# Design review of a nanobody against bacterial protein CcdB

Target, protein CcdB: MSKRVLVVDDSNLMRHCIVSCLAEAGHSVVGKARDGGEAVALYRELLPDVVTMDVTMRGKDGIAAAREILDFDPGASIVFYTLIEGPGIAKQLKEIPMLNVIRKGDEQELLRALEAKA

Starting nanobody, numbered sequentially rather than by an antibody scheme: EVQLLESGGGEVQPGGSLRLSCAASGFTVSESRMSWYRQAPGKQREWVSVINIKGETAYAESVKGRFTISRDNAKNTLYLQMSSLRAEDTAVYYCAKQDKTRYPNSYYWGQGTLVTVKP

A model of the two together, with the target as the first chain:
């Protein structure tokens, strides 16, 4: 089932790679954000099916954005697609309900995380 | 269990209006993220509109200003008010409920109701 995806990553190259990967798999990238503030604003406008979210970004980071999105929309689906370094980040990510965390570069795991059987 | 029953489809002339209904059982509509999708002949199913639990809405660009998603909590029913209908709106329309028990996000689907806009 094609998903409406909001892609959030502060790297222009990474956003392009993610968008291309998702489009090739038949998903619709409905928005692109460079930071957590843009992510929250676009989430409110678009109400996407899923957000692919980087954690480490300037300004509002991905964890803060996810908390704000979930506070606003408890039904939000967020998949972190990021480099995880150190137990502090891992612990913070575990505190977010319905969490799925995929390491950057693991495109097959990212695509698998976006697929759901009804 | 979760059931979604669409109705209100039919034939209309261009510029006409229809209201689609989706009667829900097995869950509370106002406590779920609800969507409308449509599938035209020979095309993939496409998103039309969504309403979240807080009542916020979003629409596909092709239907903005013409379609309104809403719900009636007393009747546990989701609606799609369609106005200024065009031939390109001809499709089977589906009601969808977010399934929070599965991750990533998945949906329960209704059987669909056919809308035909005469050329």
């Amino acid at each position: 089932m094609s998903k409406r995806v909001l892609v959030v990553d502060d790297s222009n190259l990474m956003r392009h790679c993610i968008v291309s990967c998702l489009a090739e798999a038949g998903h619709s990238v409905v928005g692109k954000a460079r930071d957590g503030g843009e992510a929250v604003a676009l989430y409110r406008e678009l109400l996407p099916d899923v957000v692919t979210m980087d954690v480490t970004m300037r300004g509002k980071d991905g964890i803060a954005a996810a908390r704000e999105i979930l506070d606003f929309d408890p039904g939000a689906s967020i998949v972190f697609y990021t480099l995880i370094e150190g137990p502090g980040i891992a612990k913070q990510l575990k505190e977010i309900p319905m969490l799925n965390v995929i390491r950057k570069g693991d495109e097959q795991e990212l695509l698998r995380a976006l697929e759901a059987k009804a | 269990e979760v059931q979604l029953l669409e109705s209100g489809g039919g034939e209309v002339q261009p510029g006409g209006s229809l209201r689609l209904s989706c009667a829900a059982s097995g869950f509370t509509v106002s406590e779920s993220r609800m969507s409308w999708y449509r599938q035209a002949p020979g095309k993939q199913r496409e998103w039309v509109s969504v309403i979240n639990i807080k009542g916020e809405t979003a629409y596909a660009e092709s239907v903005k200003g013409r379609f309104t998603i809403s719900r009636d909590n007393a009747k546990n029913t989701l609606y799609l008010q369609m106005s200024s209908l065009r031939a390109e709106d001809t499709a089977v329309y589906y009601c969808a409920k977010q399934d929070k028990t599965r991750y990533p996000n998945s949906y329960y689907w209704g059987q669909g109701t056919l809308v035909t806009v005469k050329p």

All structures, and all verdicts on whether an edit helped or hurt binding, were computed rather than measured.

Round 1. The binder edits R33→K/Y103→N were predicted to weaken binding greatly. R33 had formed a salt bridge with target D73 and hydrogen bonds to target Y43 and the L47 and P48 backbone, while Y103 had rested against target S77, I78, V79, M98 and N100. The variant could not be placed reliably, and neither edit could be blamed alone. The starting design remained the template, the best design so far.

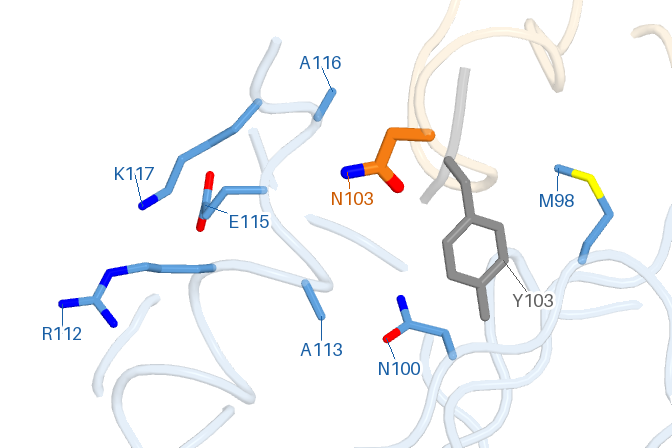
Binder Y103→N near target M98, N100 and A113, with the old side chain in gray, the new one in orange and target residues in blue. Here and below, any dashes link polar atoms that lie close in one sampled model; some don't hold up in repeat predictions, and the text doesn't count them.

Round 2. Per the model, P104→Q probably did little to affinity. The proline had touched target A113 and L114, whereas glutamine only grazed target A116. The binder's CDR3 loop lost hydrogen bonds to the target backbone while CDR2 gained packing, and these shifts may have offset each other. The edit was not kept.

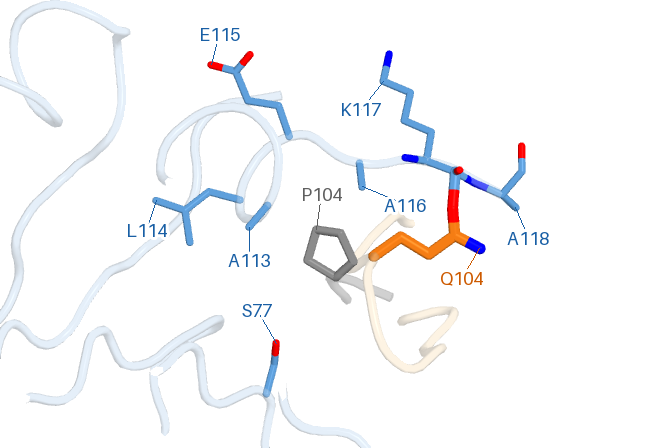
Binder P104→Q near target A113, L114 and A116.

Round 3. Scoring N52→R suggested much poorer binding. The asparagine had sat just within reach of target L47, F72 and D73, and arginine gave no dependable complex. Despite the nearby negative charge, there may have been too little room for so long a side chain.

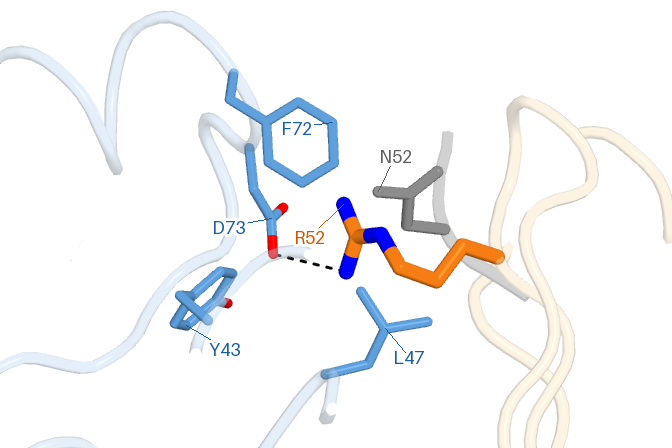
Binder N52→R near target L47, F72 and D73.

Round 4. E56→Y was expected to strengthen binding, and the variant became the template. Both side chains lay against target F72, but an aromatic ring plausibly suited that nonpolar neighbor better than a carboxylate did. The gain came even though binder Y103 lost contact with target M98.

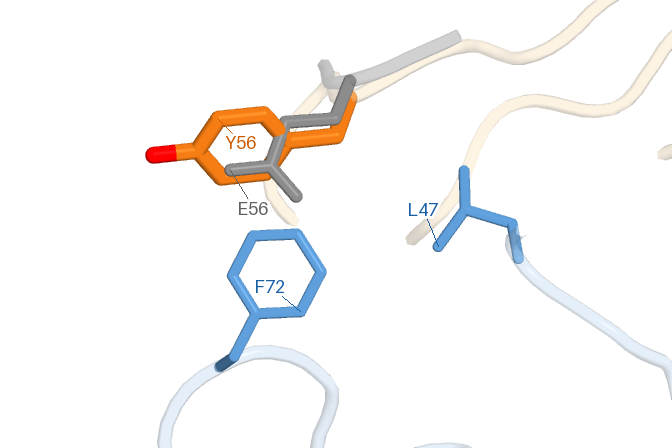
Binder E56→Y near target L47 and F72.

Round 5. In the model, N105→I left affinity about the same. N105 had hydrogen-bonded to target K3, S77 and the D49 backbone. Isoleucine instead leaned on target D49 and S77, and binder P104 reached target A116. Packing apparently made up for the lost bonds, and the template stood.

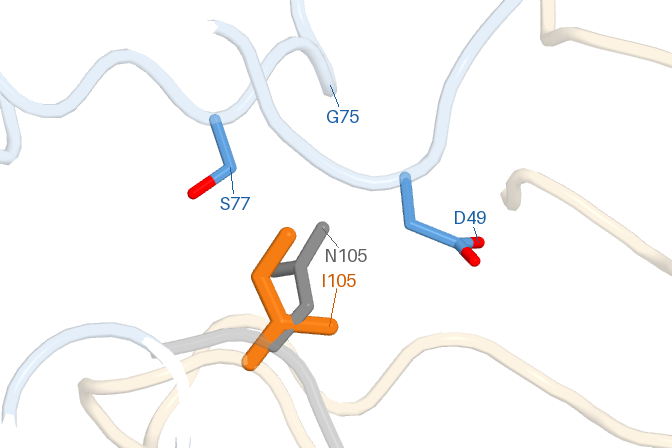
Binder N105→I near target D49, G75 and S77.

Round 6. For R33→K/Y56→I, the calculation pointed to far poorer binding. Lysine formed a salt bridge with target D73 but lacked arginine's hydrogen bonds to the target backbone at L47 and P48. Isoleucine still touched target F72. Positive charge alone may not have sufficed at position 33, although losing the ring at 56 could also have contributed.

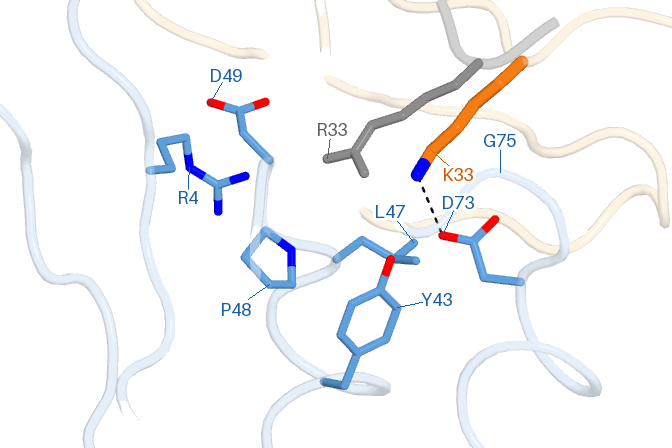
Binder R33→K near target L47, P48 and D73.

Round 7. The prediction for N52→T was stronger binding, and the edit joined the template. Threonine met target L47 and D73 just as asparagine had, while an unfavorable approach between the positive charges of binder R33 and target R4 disappeared. The compact, branched side chain may have fitted better and let R33 settle.

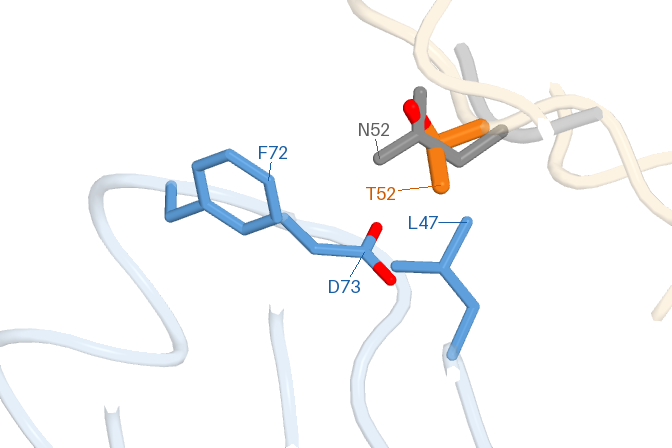
Binder N52→T near target L47, F72 and D73.

Round 8. Per the model, A58→L probably lowered affinity sharply. Leucine kept alanine's contact with target L47 and added target L46. However, CDR3 contacts rearranged: among other changes, binder Q98 moved its hydrogen bond from the backbone of target G75 to that of D49, and binder P104 left target A113. The added bulk may have disturbed the wider fit.

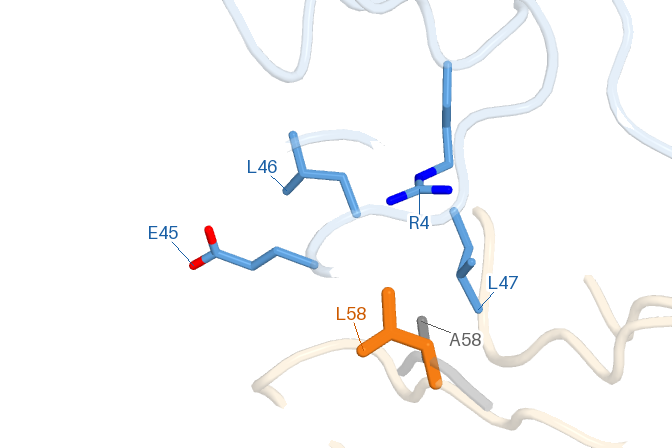
Binder A58→L near target L46 and L47.

Round 9. Scoring N105→L/Y107→N suggested better binding, and both edits entered the template. N105 had engaged only target K3, whereas leucine nestled among target K3, V50 and L114. Position 107 gave up its hydrogen bond to target D49 and found no lasting partner, and binder R102 and P104 lost target K117 and A113, respectively. Covering nonpolar surface with leucine was a plausible source of the gain, but neither edit was tested alone.

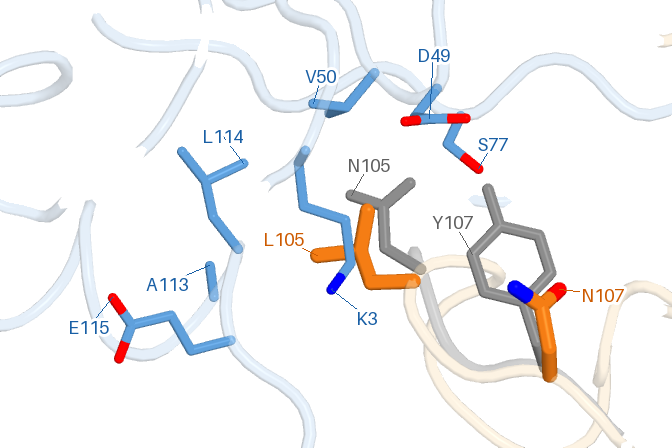
Binder N105→L/Y107→N near target K3, D49, V50 and L114.

Round 10. R33→Y/Y56→K was expected to weaken binding severely. The pair removed both the arginine that held target L47, P48 and D73 and the ring that covered target F72. No trustworthy arrangement of the complex emerged, and the two effects could not be separated.

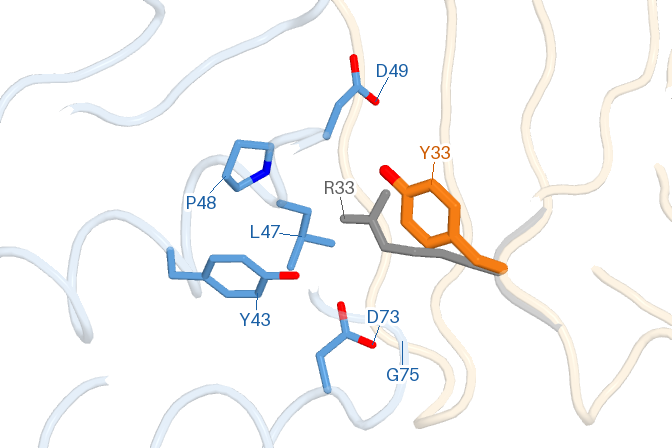
Binder R33→Y, overlaid on the template's pose, near target L47, P48 and D73.

Round 11. R33→Y alone greatly lowered the modelled affinity. The binder again had no reliable placement, even with Y56 intact. Tyrosine could not reproduce the salt bridge to target D73 and offered only a hydroxyl to the target backbone at L47 and P48, which probably explained the loss.

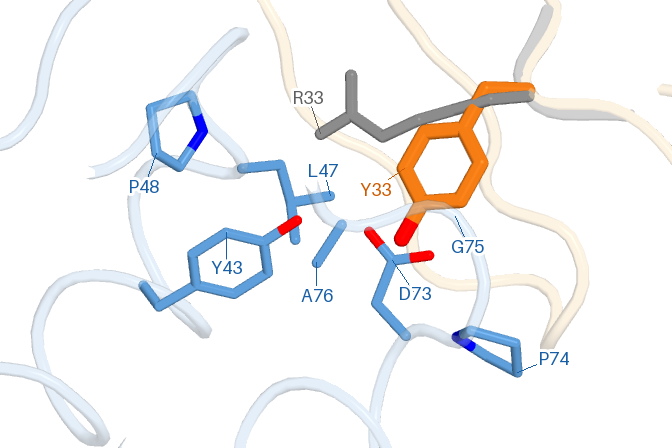
Binder R33→Y, superimposed on the template's pose, near target Y43, L47, P48 and D73.

Round 12. The calculation for I53→L suggested essentially unchanged binding. Isoleucine had rested on target P74, while leucine only brushed target D73 and G75. Binder Q98 gained a hydrogen bond to target S77, perhaps compensating. The template kept I53.

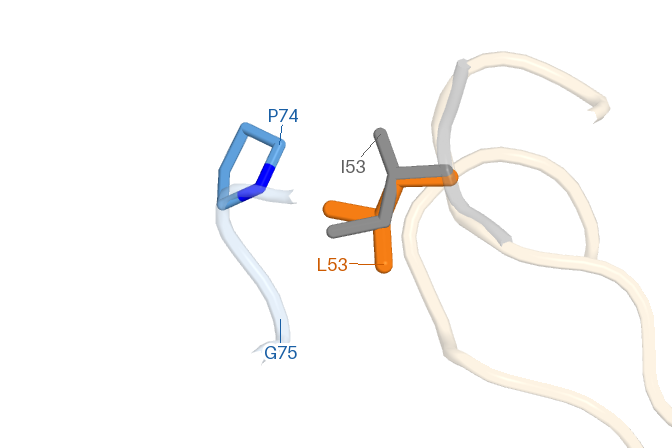
Binder I53→L near target P74 and G75.

Round 13. T52→H was predicted to make binding much weaker. Threonine had tucked against target L47 and D73, and histidine yielded no convincing complex. Together with the arginine in round 3, this suggested a space too tight for large side chains.

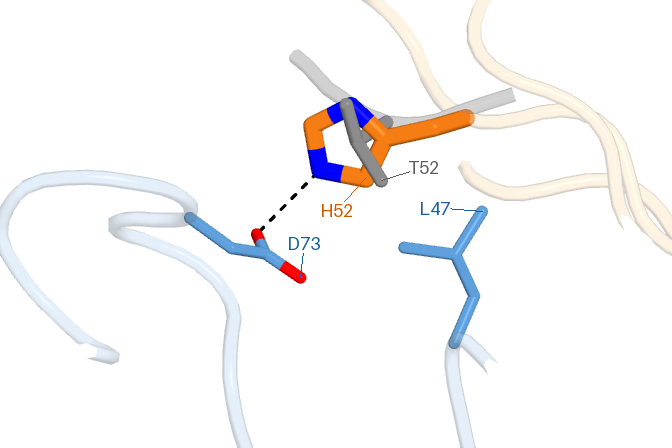
Binder T52→H near target L47 and D73.

Round 14. According to the model, R33→N probably reduced affinity by a wide margin. Asparagine hydrogen-bonded to target D73 and touched target G75, but the salt bridge and the bonds to the target backbone at L47 and P48 were gone, and the binder shifted. A short, neutral side chain seemed unable to span these partners.

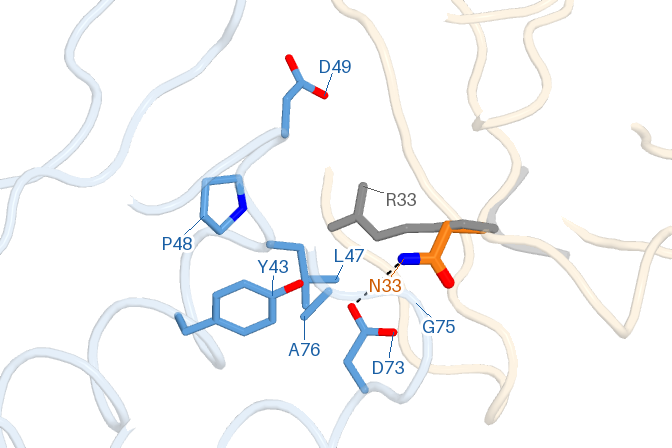
Binder R33→N near target L47, P48, D73 and G75.

Round 15. Scoring I53→Y suggested far poorer binding. Tyrosine retained isoleucine's contact with target P74 and added target G75, so the contacts did not explain the loss.

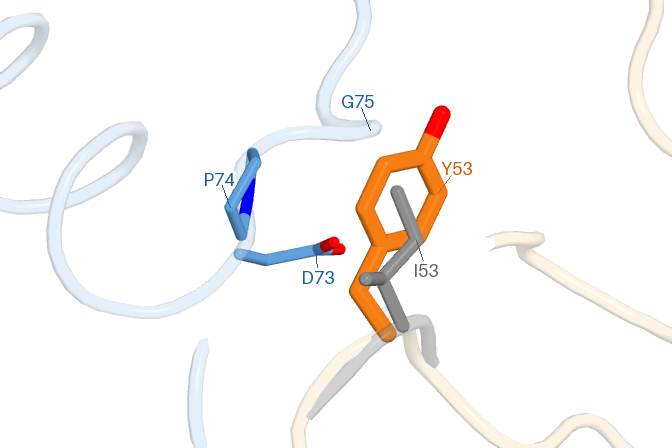
Binder I53→Y near target D73, P74 and G75.

Round 16. The expectation for I53→W was weaker binding. Tryptophan also covered target P74 and G75, while binder R33 gained a hydrogen bond to target Y43 but came close to the like charge of target R4. That repulsion may have contributed. The larger ring cost less than tyrosine had, so size alone could not account for both results.

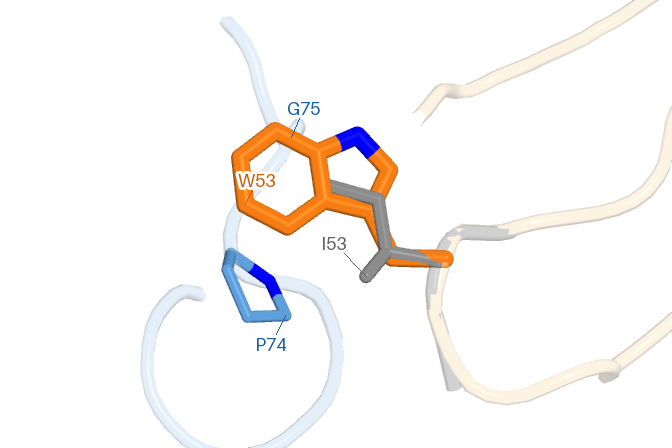
Binder I53→W near target P74 and G75.

Round 17. Per the model, R33→I/L105→D probably cut affinity steeply. Isoleucine could make none of arginine's polar contacts, and aspartate put a charge where leucine had met the nonpolar target residues V50 and L114. The complex could not be modelled with confidence. Since other replacements of R33 had been very costly on their own, the share due to L105→D remained unknown.

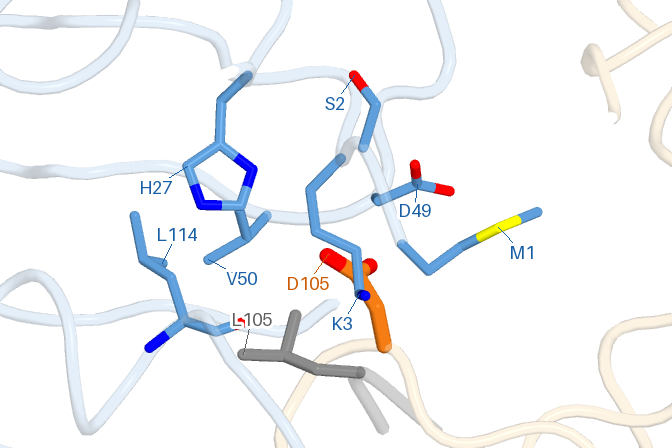
Binder L105→D, overlaid on the template's pose, near target K3, D49, V50 and L114.

Round 18. T52→N, a return to the starting residue, gave poorer computed binding. Contact with target L47 and D73 persisted, but binder K54 moved from target P74 to F72. Binder R33 gained a salt bridge with target D49 and again approached target R4. This mirrored round 7 and supported the idea that threonine helped position R33.

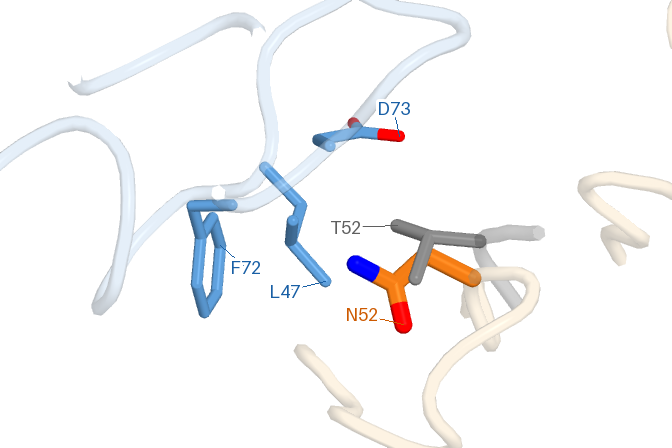
Binder T52→N near target L47, F72 and D73.

Round 19. Y103→V was predicted to leave binding about the same, and it was not kept. Tyrosine had hydrogen-bonded to target N100 and lain against it and target A113, whereas valine scarcely reached either. Those contacts appeared dispensable. This hinted that R33→K drove the loss in round 1, although both the template and the replacement at 103 differed there.

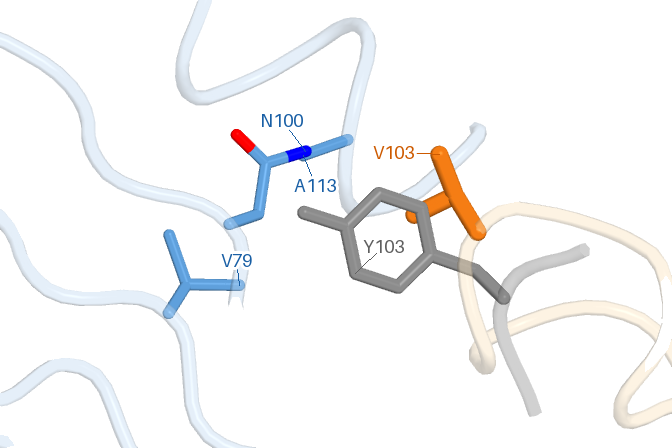
Binder Y103→V near target V79, N100 and A113.

The best design overall was the template from round 9, carrying N52→T/E56→Y/N105→L/Y107→N. It was predicted to bind far better than the start, and its interface was modelled with confidence.

Final nanobody: EVQLLESGGGEVQPGGSLRLSCAASGFTVSESRMSWYRQAPGKQREWVSVITIKGYTAYAESVKGRFTISRDNAKNTLYLQMSSLRAEDTAVYYCAKQDKTRYPLSNYWGQGTLVTVKP

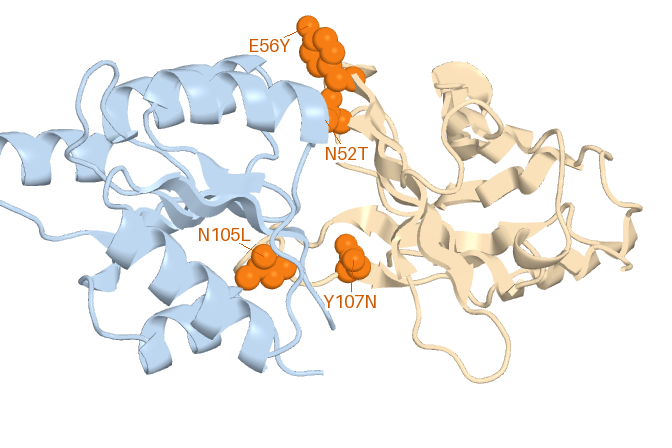
The whole final complex, with the target in pale blue, the binder in pale orange and the side chains that differ from the start as orange spheres.

Above all, the predictions favored arginine at binder position 33, where it could pair with target D73 while hydrogen-bonding to the target backbone at L47 and P48. Around it they preferred a compact threonine at 52 against target L47 and D73, tyrosine at 56 on target F72, an aliphatic side chain at 53 near target P74, and a small alanine at 58 beside target L47. In CDR3 they favored leucine at 105 against target K3, V50 and L114, tested only together with asparagine at 107. Positions 103 and 104 tolerated valine and glutamine, respectively. The framework contacts, binder Y37, R45 and W109 on target M1 and binder W47 on target R4, were never probed by an edit.

The predictions argued against replacing R33, enlarging position 52, placing an aromatic ring at 53 or putting leucine at 58. Extra contact was a poor guide by itself, since the larger residues at 53 and 58 touched more of the target and still lowered predicted binding.